Nanobody variants against a Proteiniborus t-SNARE coiled-coil homology domain-containing protein

Starting nanobody: QVQLQESGGGLVQPGGSLRLSCAASGSLFSLATIGWYRQPPGKQREWVATIGIFGRTKYADSVKGRFAISRDNAKNTVYLQMNDLKPEDTAVYYCNAETVSVNSWGQGTQVTVSS

Target: MEDNRTIQEIINQLNMIEKEHQHILEHVNSIDLLMTDDNNGRVKDVDIGRKLDTLKQKIEDVVETSNEITSILNQQM

Computed backbone of the complex, before any changes:
Amino acid sequence: MEDNRTIQEIINQLNMIEKEHQHILEHVNSIDLLMTDDNNGRVKDVDIGRKLDTLKQKIEDVVETSNEITSILNQQM
Amino acid sequence: QVQLQESGGGLVQPGGSLRLSCAASGSLFSLATIGWYRQPPGKQREWVATIGIFGRTKYADSVKGRFAISRDNAKNTVYLQMNDLKPEDTAVYYCNAETVSVNSWGQGTQVTVSS
Repeated sequence: MEDNRTIQEIINQLNMIEKEHQHILEHVNSIDLLMTDDNNGRVKDVDIGRKLDTLKQKIEDVVETSNEITSILNQQM
Repeated sequence: QVQLQESGGGLVQPGGSLRLSCAASGSLFSLATIGWYRQPPGKQREWVATIGIFGRTKYADSVKGRFAISRDNAKNTVYLQMNDLKPEDTAVYYCNAETVSVNSWGQGTQVTVSS
């Protein structure tokens, strides 16, 4: 992928993805708070807690991959 | 933009311990992947440890079991606890903050492990 206009547009889209990371972080933190609220004791299921940890790990993978793609593209410009 | 300041380096005997801190200023710290890197004398900089936005940690094989990375988002700070230090751990230690839009480095802190 060697067209600089195309590379720049991909980086622009990655920046938009990064902006969505802020919203994702806020929502995950809200879920963590709700999972610890005794008023919502029905959501303390061990399976839900394990799946939430899996969700966080997948989000970590998304962040890492976005940074990797950006690094590769910056080297080509 | 994130600005980073390392501290906590110094001279320590083999087998000793040291705790490095990386204090961040500016926005986006909680969204950043934070890493520790080191540059031994006369060698290229090498990766040591990484901590992700939800606290996932990864370590280079040479430091597993001896070093622990942690983050405190309330204080905008990342720590590197170094135990059982060896002469080969002697290096300038740098912290790095990475997002899609940011790749910032501190100025480094010297760690020297010697008798």

The starting design lay across the target's helices. In CDR2, Phe54 rested against target Leu25, Val28, Lys56, Ile59 and Glu60, and the loop's backbone hydrogen-bonded to Glu60. Binder Arg56 formed salt bridges with target Asp61 and Glu64, and Lys58 with Glu64. In CDR3, Val100 sat among target Leu14, Asn15, Glu18, Ser66 and Thr70.

All structures and binding changes here were computed, not measured. Numbering is sequential along each chain, not by an antibody scheme, and substitutions are always the binder's.

1. Gly52Thr and Thr99Ser against the starting design: predicted worse. Gly52 had grazed target Glu60, and Thr99 had hydrogen-bonded to target Glu18. The variant had no reliable placement, so neither substitution could be singled out.

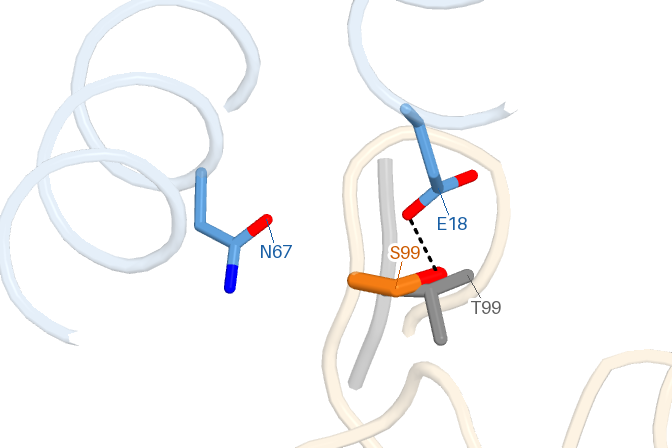
Thr99Ser near target Glu18 and Asn67, with the old side chain gray, the new one orange and target residues blue. In every panel, a dashed line is a polar contact in that particular model; only those that persist from model to model count as bonds in the text.

2. With Lys58Leu and Thr99Val, the predicted interaction suffered badly, and no dependable pose emerged. Leucine cannot replace lysine's salt bridge to target Glu64, and valine lacks threonine's hydroxyl for target Glu18. Either loss could have mattered.

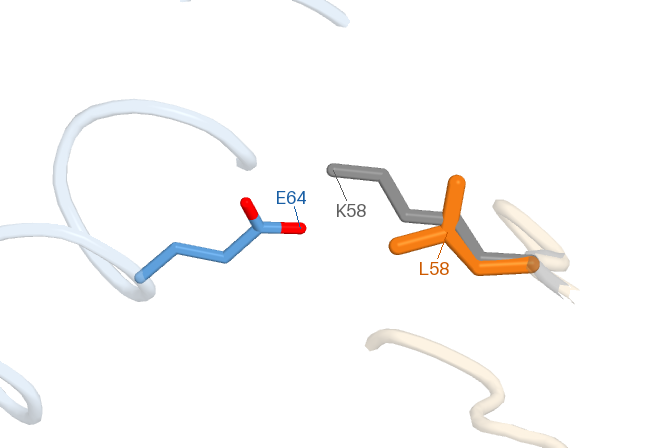
Lys58Leu near target Glu64, laid onto the earlier pose.

3. On this prediction, Phe54Tyr, Gly55Ala and Ser101Ala left binding about the same. Tyr54 kept phenylalanine's contacts, and Ala55 kept the backbone bond to target Glu60. Ala101 gave up a hydrogen bond to target Glu18, which was apparently dispensable or offset. The starting design remained the running best.

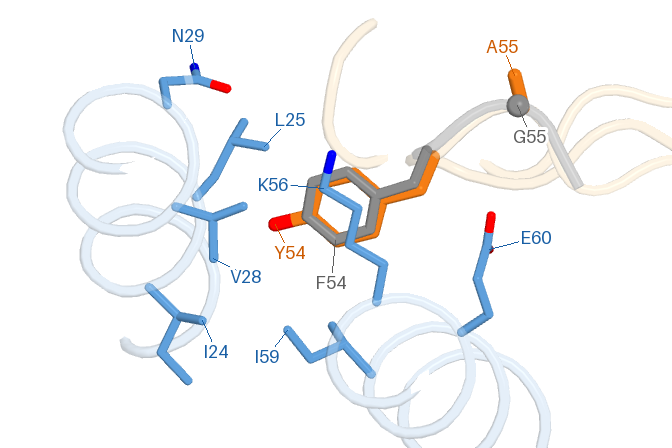
Phe54Tyr and Gly55Ala with target Leu25, Val28, Lys56, Ile59 and Glu60.

4. The Gly52Ile, Ile53Thr and Phe54Ser variant was predicted to bind far worse. Its placement was uncertain. Serine could hardly cover the largely hydrophobic target patch under Phe54, and isoleucine may have crowded the loop beside target Glu60.

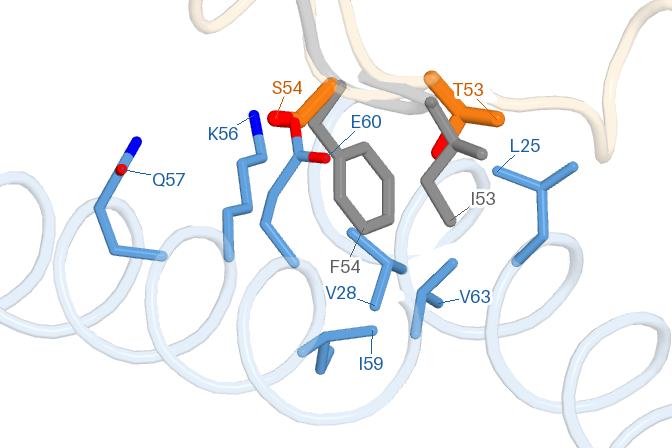
Phe54Ser and Ile53Thr near target Leu25, Val28, Ile59 and Glu60, laid onto the earlier pose.

5. After Lys58Asp and Glu98Leu, the modelled interface was much less stable, with no trustworthy pose. Aspartate put a negative charge where lysine had paired with target Glu64, plausibly causing repulsion. Replacing Glu98, which had leaned on target Asn67, may also have contributed.

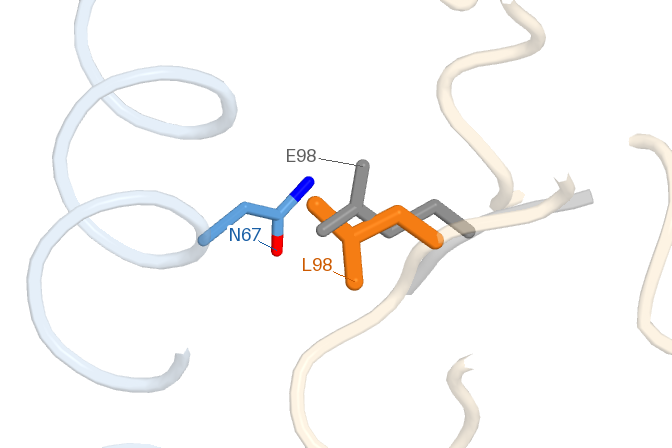
Glu98Leu beside target Asn67.

6. Ser30Asn and Phe54Tyr against the running best: predicted better. Asn30 in CDR1 only brushed target Leu25, as serine had, and Tyr54 reproduced phenylalanine's contacts. The contacts did not explain the gain. Both substitutions were carried forward.

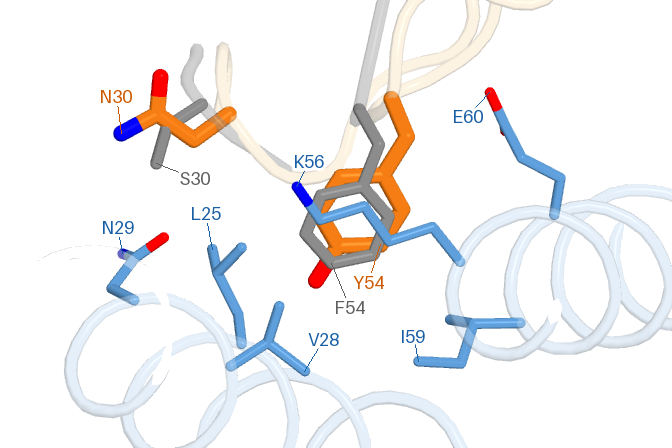
Phe54Tyr and Ser30Asn with target Leu25, Val28, Lys56, Ile59 and Glu60.

7. With Ile53Leu and Glu98Arg, the predicted interaction was essentially unaffected. Leu53 kept the backbone bond to target Glu60 and added packing against Glu60 and Val63, while Arg98 largely lost touch with target Asn67. These effects may have cancelled, and neither substitution was kept.

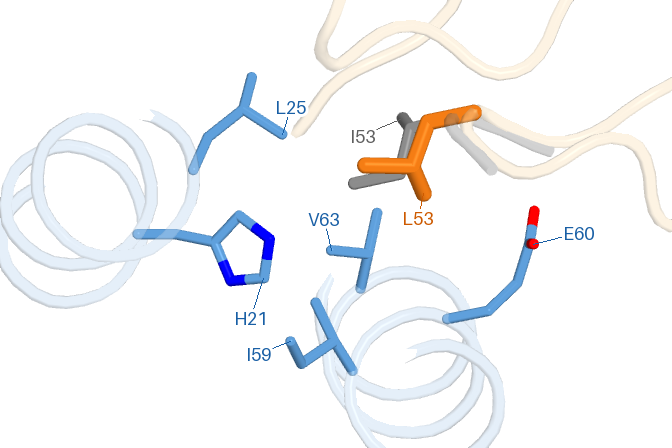
Ile53Leu near target His21, Leu25, Glu60 and Val63.

8. Thr33Val, Ile53Val and Val102Ile made no clear difference to predicted binding. Position 33 still skimmed target Val63 and Asn67, and position 102 still had no lasting contact. Val53 gained packing on target Val63 and Glu98 a backbone bond to target Asn67, but the running best stood.

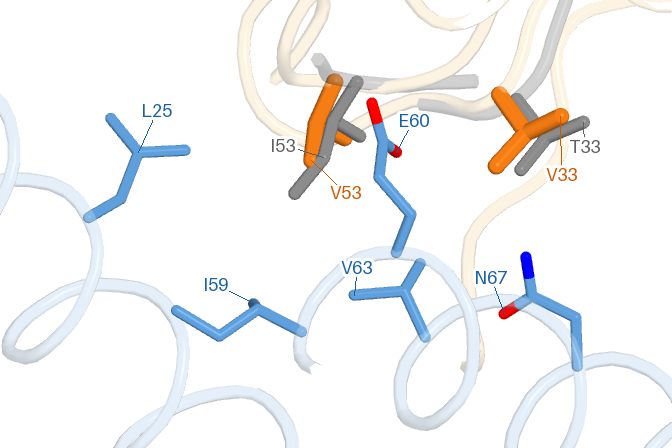
Ile53Val and Thr33Val near target Leu25, Glu60, Val63 and Asn67.

9. The Tyr54Gln and Glu98Gln variant was judged far worse in predicted binding and could not be placed reliably. Position 98, beside target Asn67, lost its charge but kept its size. The likelier cause was exchanging a broad ring for a flexible polar chain over target Leu25, Val28 and Ile59.

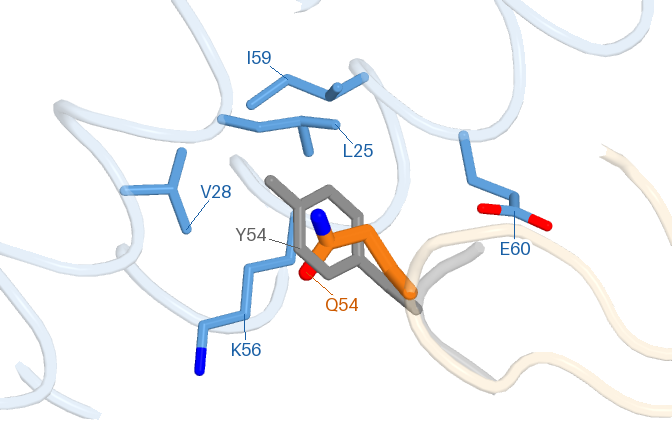
Tyr54Gln with target Leu25, Val28, Lys56, Ile59 and Glu60.

10. After Leu28Gly and Leu31Trp in CDR1, the modelled interface was less stable. Gly28 lost a marginal contact with target Gln22. Trp31 lay against target Glu18 and Gln22 instead of His21 and Gln22, and binder Ser101 lost its bond to Glu18. The bulky indole may have disturbed neighbouring CDR3.

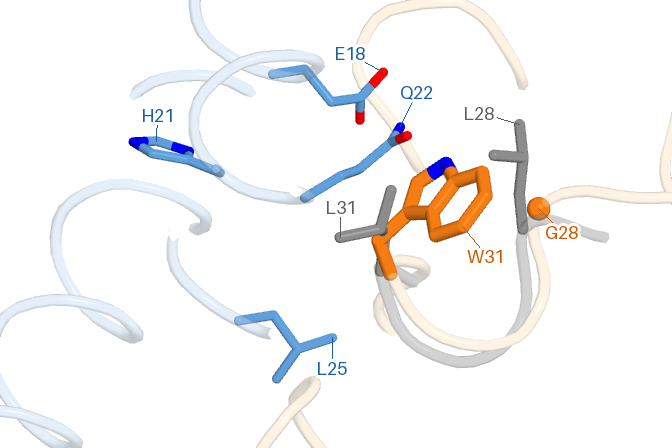
Leu31Trp and Leu28Gly near target Glu18, His21, Gln22 and Leu25.

11. Thr33Val, Ile53Val and Glu98Gln against the running best: predicted far better. Val33 remained peripheral, but Val53 now packed against target His21 and Leu25, and Tyr54 gained packing and a hydrogen bond with His21. Gln98 added hydrogen bonds to target Ser71 and, through its backbone, Asn67. Binder Arg56 lost a bond to the backbone of target Gln57. Both valines had appeared in variant 8 without benefit, which pointed to Gln98, perhaps acting together with them. A neutral amide may suit this acidic target better than a carboxylate. All three substitutions were carried forward.

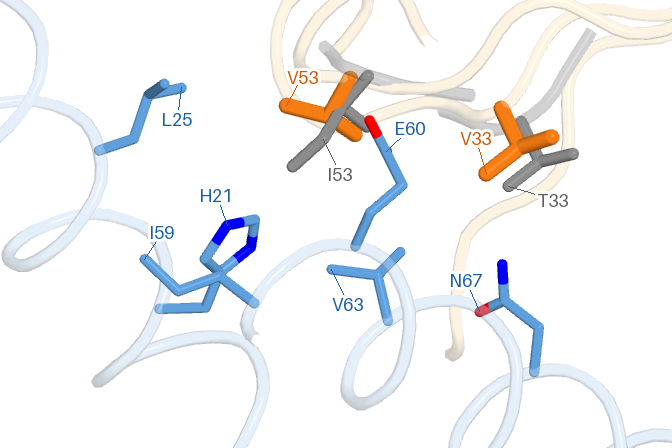
Ile53Val and Thr33Val near target His21, Leu25, Glu60, Val63 and Asn67.

12. With Leu31Thr, Lys58Asn and Val100Asn, the predicted interaction suffered badly. Thr31 still met target Gln22, but Asn58 lost the salt bridge to target Glu64. Asn100 added hydrogen bonds, including one to target Ser66, while losing packing on Asn15 and Thr70. Binder Tyr54 also left target His21, and Val53 left Leu25. The new polar bonds apparently could not make up for the lost packing and charge pairing.

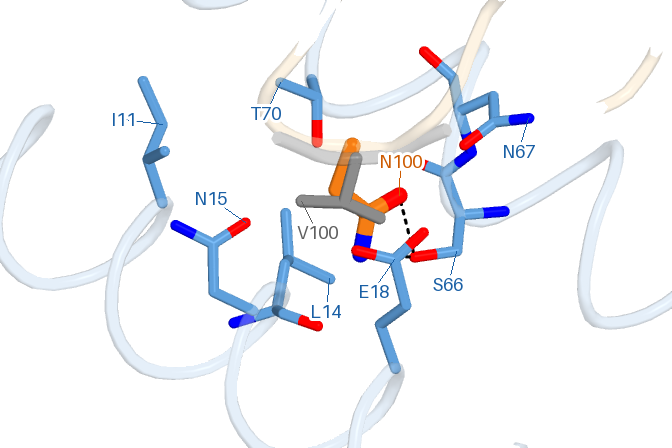
Val100Asn among target Leu14, Asn15, Glu18, Ser66, Asn67 and Thr70.

13. On this prediction, Tyr54Arg and Arg56Lys made binding much weaker, leaving no credible pose. Arg54 brought charge to the target's hydrophobic patch. Binder Lys56 stayed positive but lacked the branched guanidinium that had engaged target Gln57, Asp61 and Glu64.

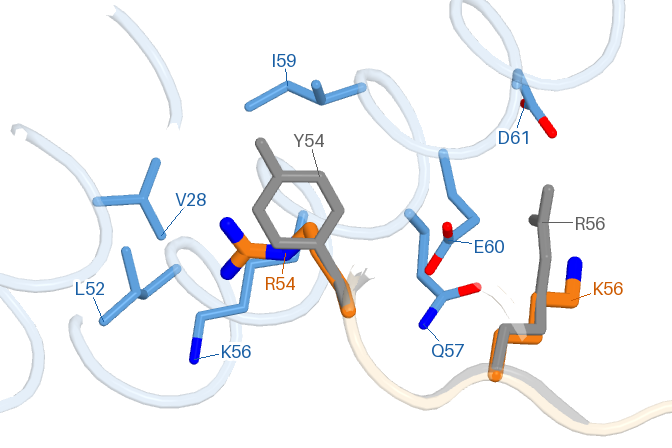
Tyr54Arg and Arg56Lys near target Val28, Gln57, Glu60 and Asp61, laid onto the earlier pose.

14. The Gly52Glu, Tyr54Asp and Arg56Phe variant was predicted to bind far worse, and its position was unresolved. It added two carboxylates near target Glu60 while removing the ring at 54 and the salt bridges at 56. Repulsion and lost packing were both plausible.

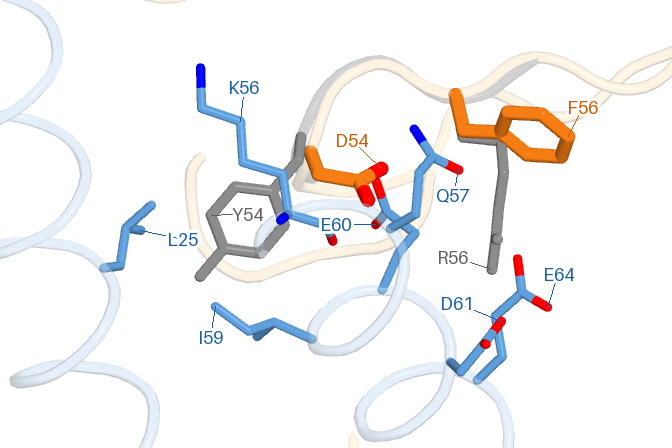
Tyr54Asp and Arg56Phe near target Leu25, Glu60, Asp61 and Glu64, laid onto the earlier pose.

15. After Tyr54Phe, Arg56Lys and Lys58Pro, the modelled interface was much less stable and could not be defined. Phenylalanine lacked the hydroxyl for target His21 but had been accommodated in the starting design. Suspicion fell more on altering both partners of target Glu64, with proline also constraining the backbone.

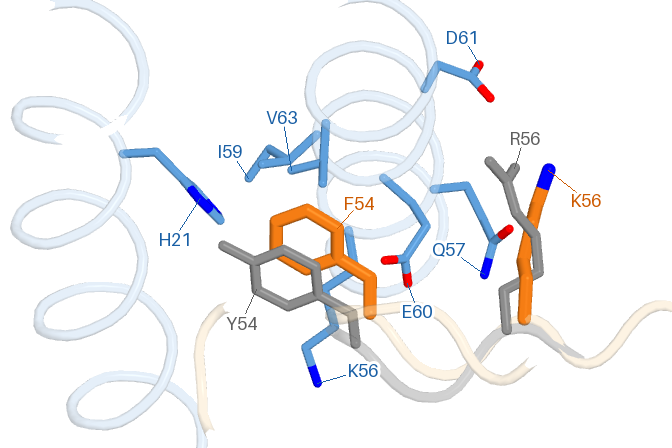
Tyr54Phe and Arg56Lys near target His21, Gln57, Glu60 and Asp61, laid onto the earlier pose.

16. Leu31Asn and Tyr54His against the running best: predicted far worse, with no settled pose. Leu31 had packed against target Gln22, and Tyr54 had stretched from target His21 to Ile59. Both replacements were more polar, and histidine's smaller ring may have covered that surface poorly.

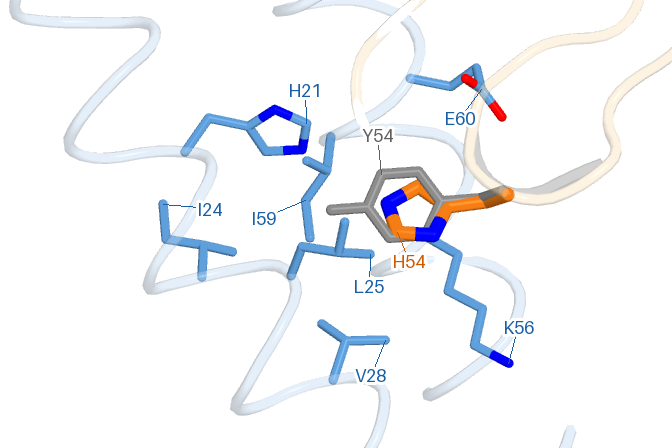
Tyr54His near target His21, Leu25, Val28 and Ile59, laid onto the earlier pose.

17. With Gly55Leu and Ser101Arg, the predicted interaction suffered greatly. Leu55 made a backbone bond to target Glu60, which glycine had only grazed in the running best. Arg101 lost serine's bond to target Glu18 and formed no salt bridge. Alanines had been tolerated at both positions in variant 3, so bulk was a possible cause, though the contacts did not explain so large a drop.

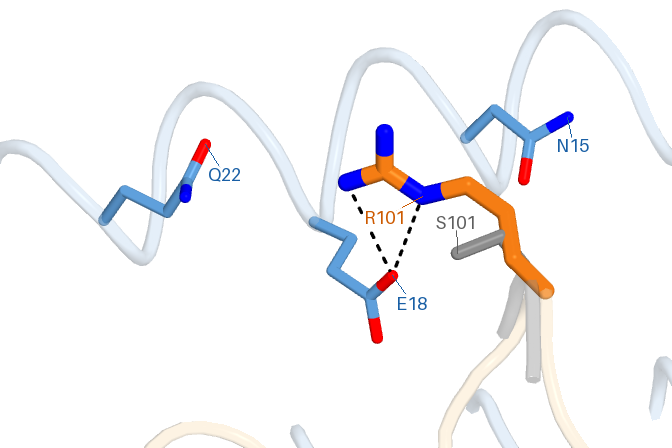
Ser101Arg near target Asn15, Glu18 and Gln22.

18. Gly55Arg, Arg56Tyr and Ser101Pro made predicted binding much weaker, and no convincing pose was found. Tyrosine could not form Arg56's salt bridges to target Asp61 and Glu64, and an arginine one position earlier apparently did not compensate. Proline removed the hydroxyl that had bonded to target Glu18.

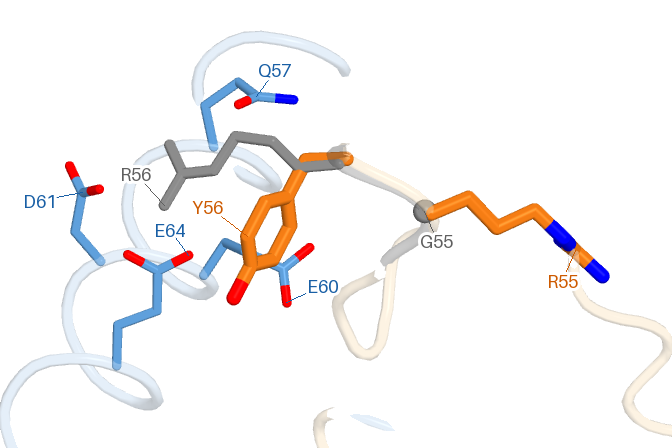
Arg56Tyr and Gly55Arg near target Gln57, Glu60, Asp61 and Glu64, laid onto the earlier pose.

19. The Val53Ile, Gln98Lys and Thr99Ser variant was predicted to bind worse. Lys98 kept glutamine's contacts with target Asn67 and Ser71, and Ser99 bonded to target Glu18, which threonine had only brushed. However, Ile53 packed against target Val63 instead of His21 and Leu25, Tyr54 lost target His21, and Val100 lost target Thr70. The larger residue at 53 may have shifted CDR2, though it was not tested alone.

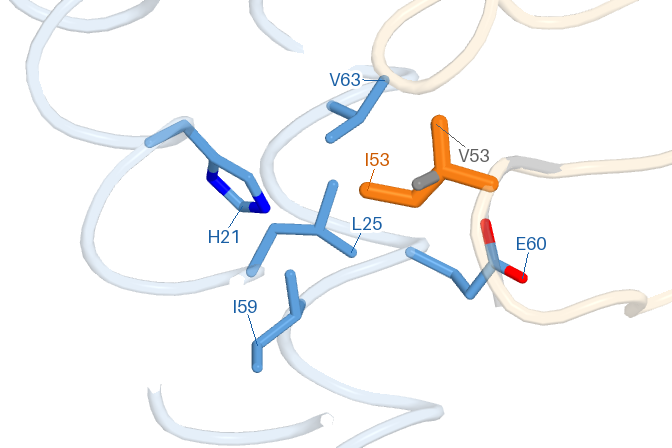
Val53Ile near target His21, Leu25, Glu60 and Val63.

Variant 11 was the overall best, with a confidently modelled interface and predicted binding far better than the start. It carried Ser30Asn, Thr33Val, Ile53Val, Phe54Tyr and Glu98Gln.

Final nanobody: QVQLQESGGGLVQPGGSLRLSCAASGSLFNLAVIGWYRQPPGKQREWVATIGVYGRTKYADSVKGRFAISRDNAKNTVYLQMNDLKPEDTAVYYCNAQTVSVNSWGQGTQVTVSS

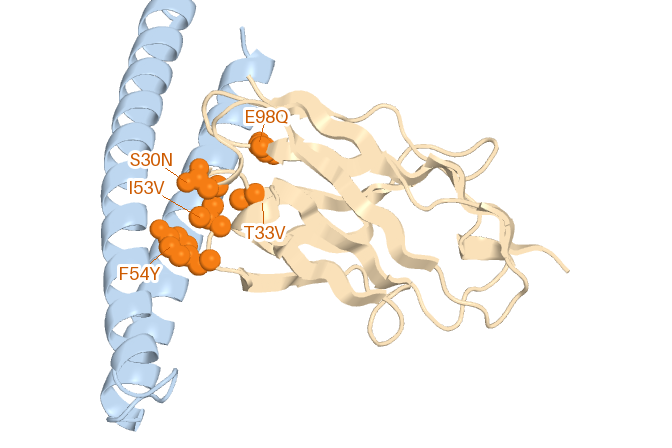
The final complex, with the target pale blue, the binder pale orange and side chains that differ from the start as orange spheres.

Every variant combined substitutions, so preferences at single positions remain inferences. In CDR2, the predictions favor a large aromatic residue at 54, best represented by tyrosine, covering target Leu25, Val28 and Ile59 and bonding to His21. They favor a compact valine beside it at 53, with the loop's backbone bonded to target Glu60. Arg56 and Lys58 supply the positive charge that suits target Asp61 and Glu64.

Elsewhere, the predictions favor glutamine at 98 for target Asn67 and Ser71, hydrophobic valine at 100 between target Leu14 and Thr70, a small residue at 101 beside target Glu18, and leucine at 31 against target Gln22. They disfavor replacing Gly52, putting small or charged residues, glutamine or histidine at 54, losing the basic side chains at 56 and 58, and adding bulk at 31, 55 or 101.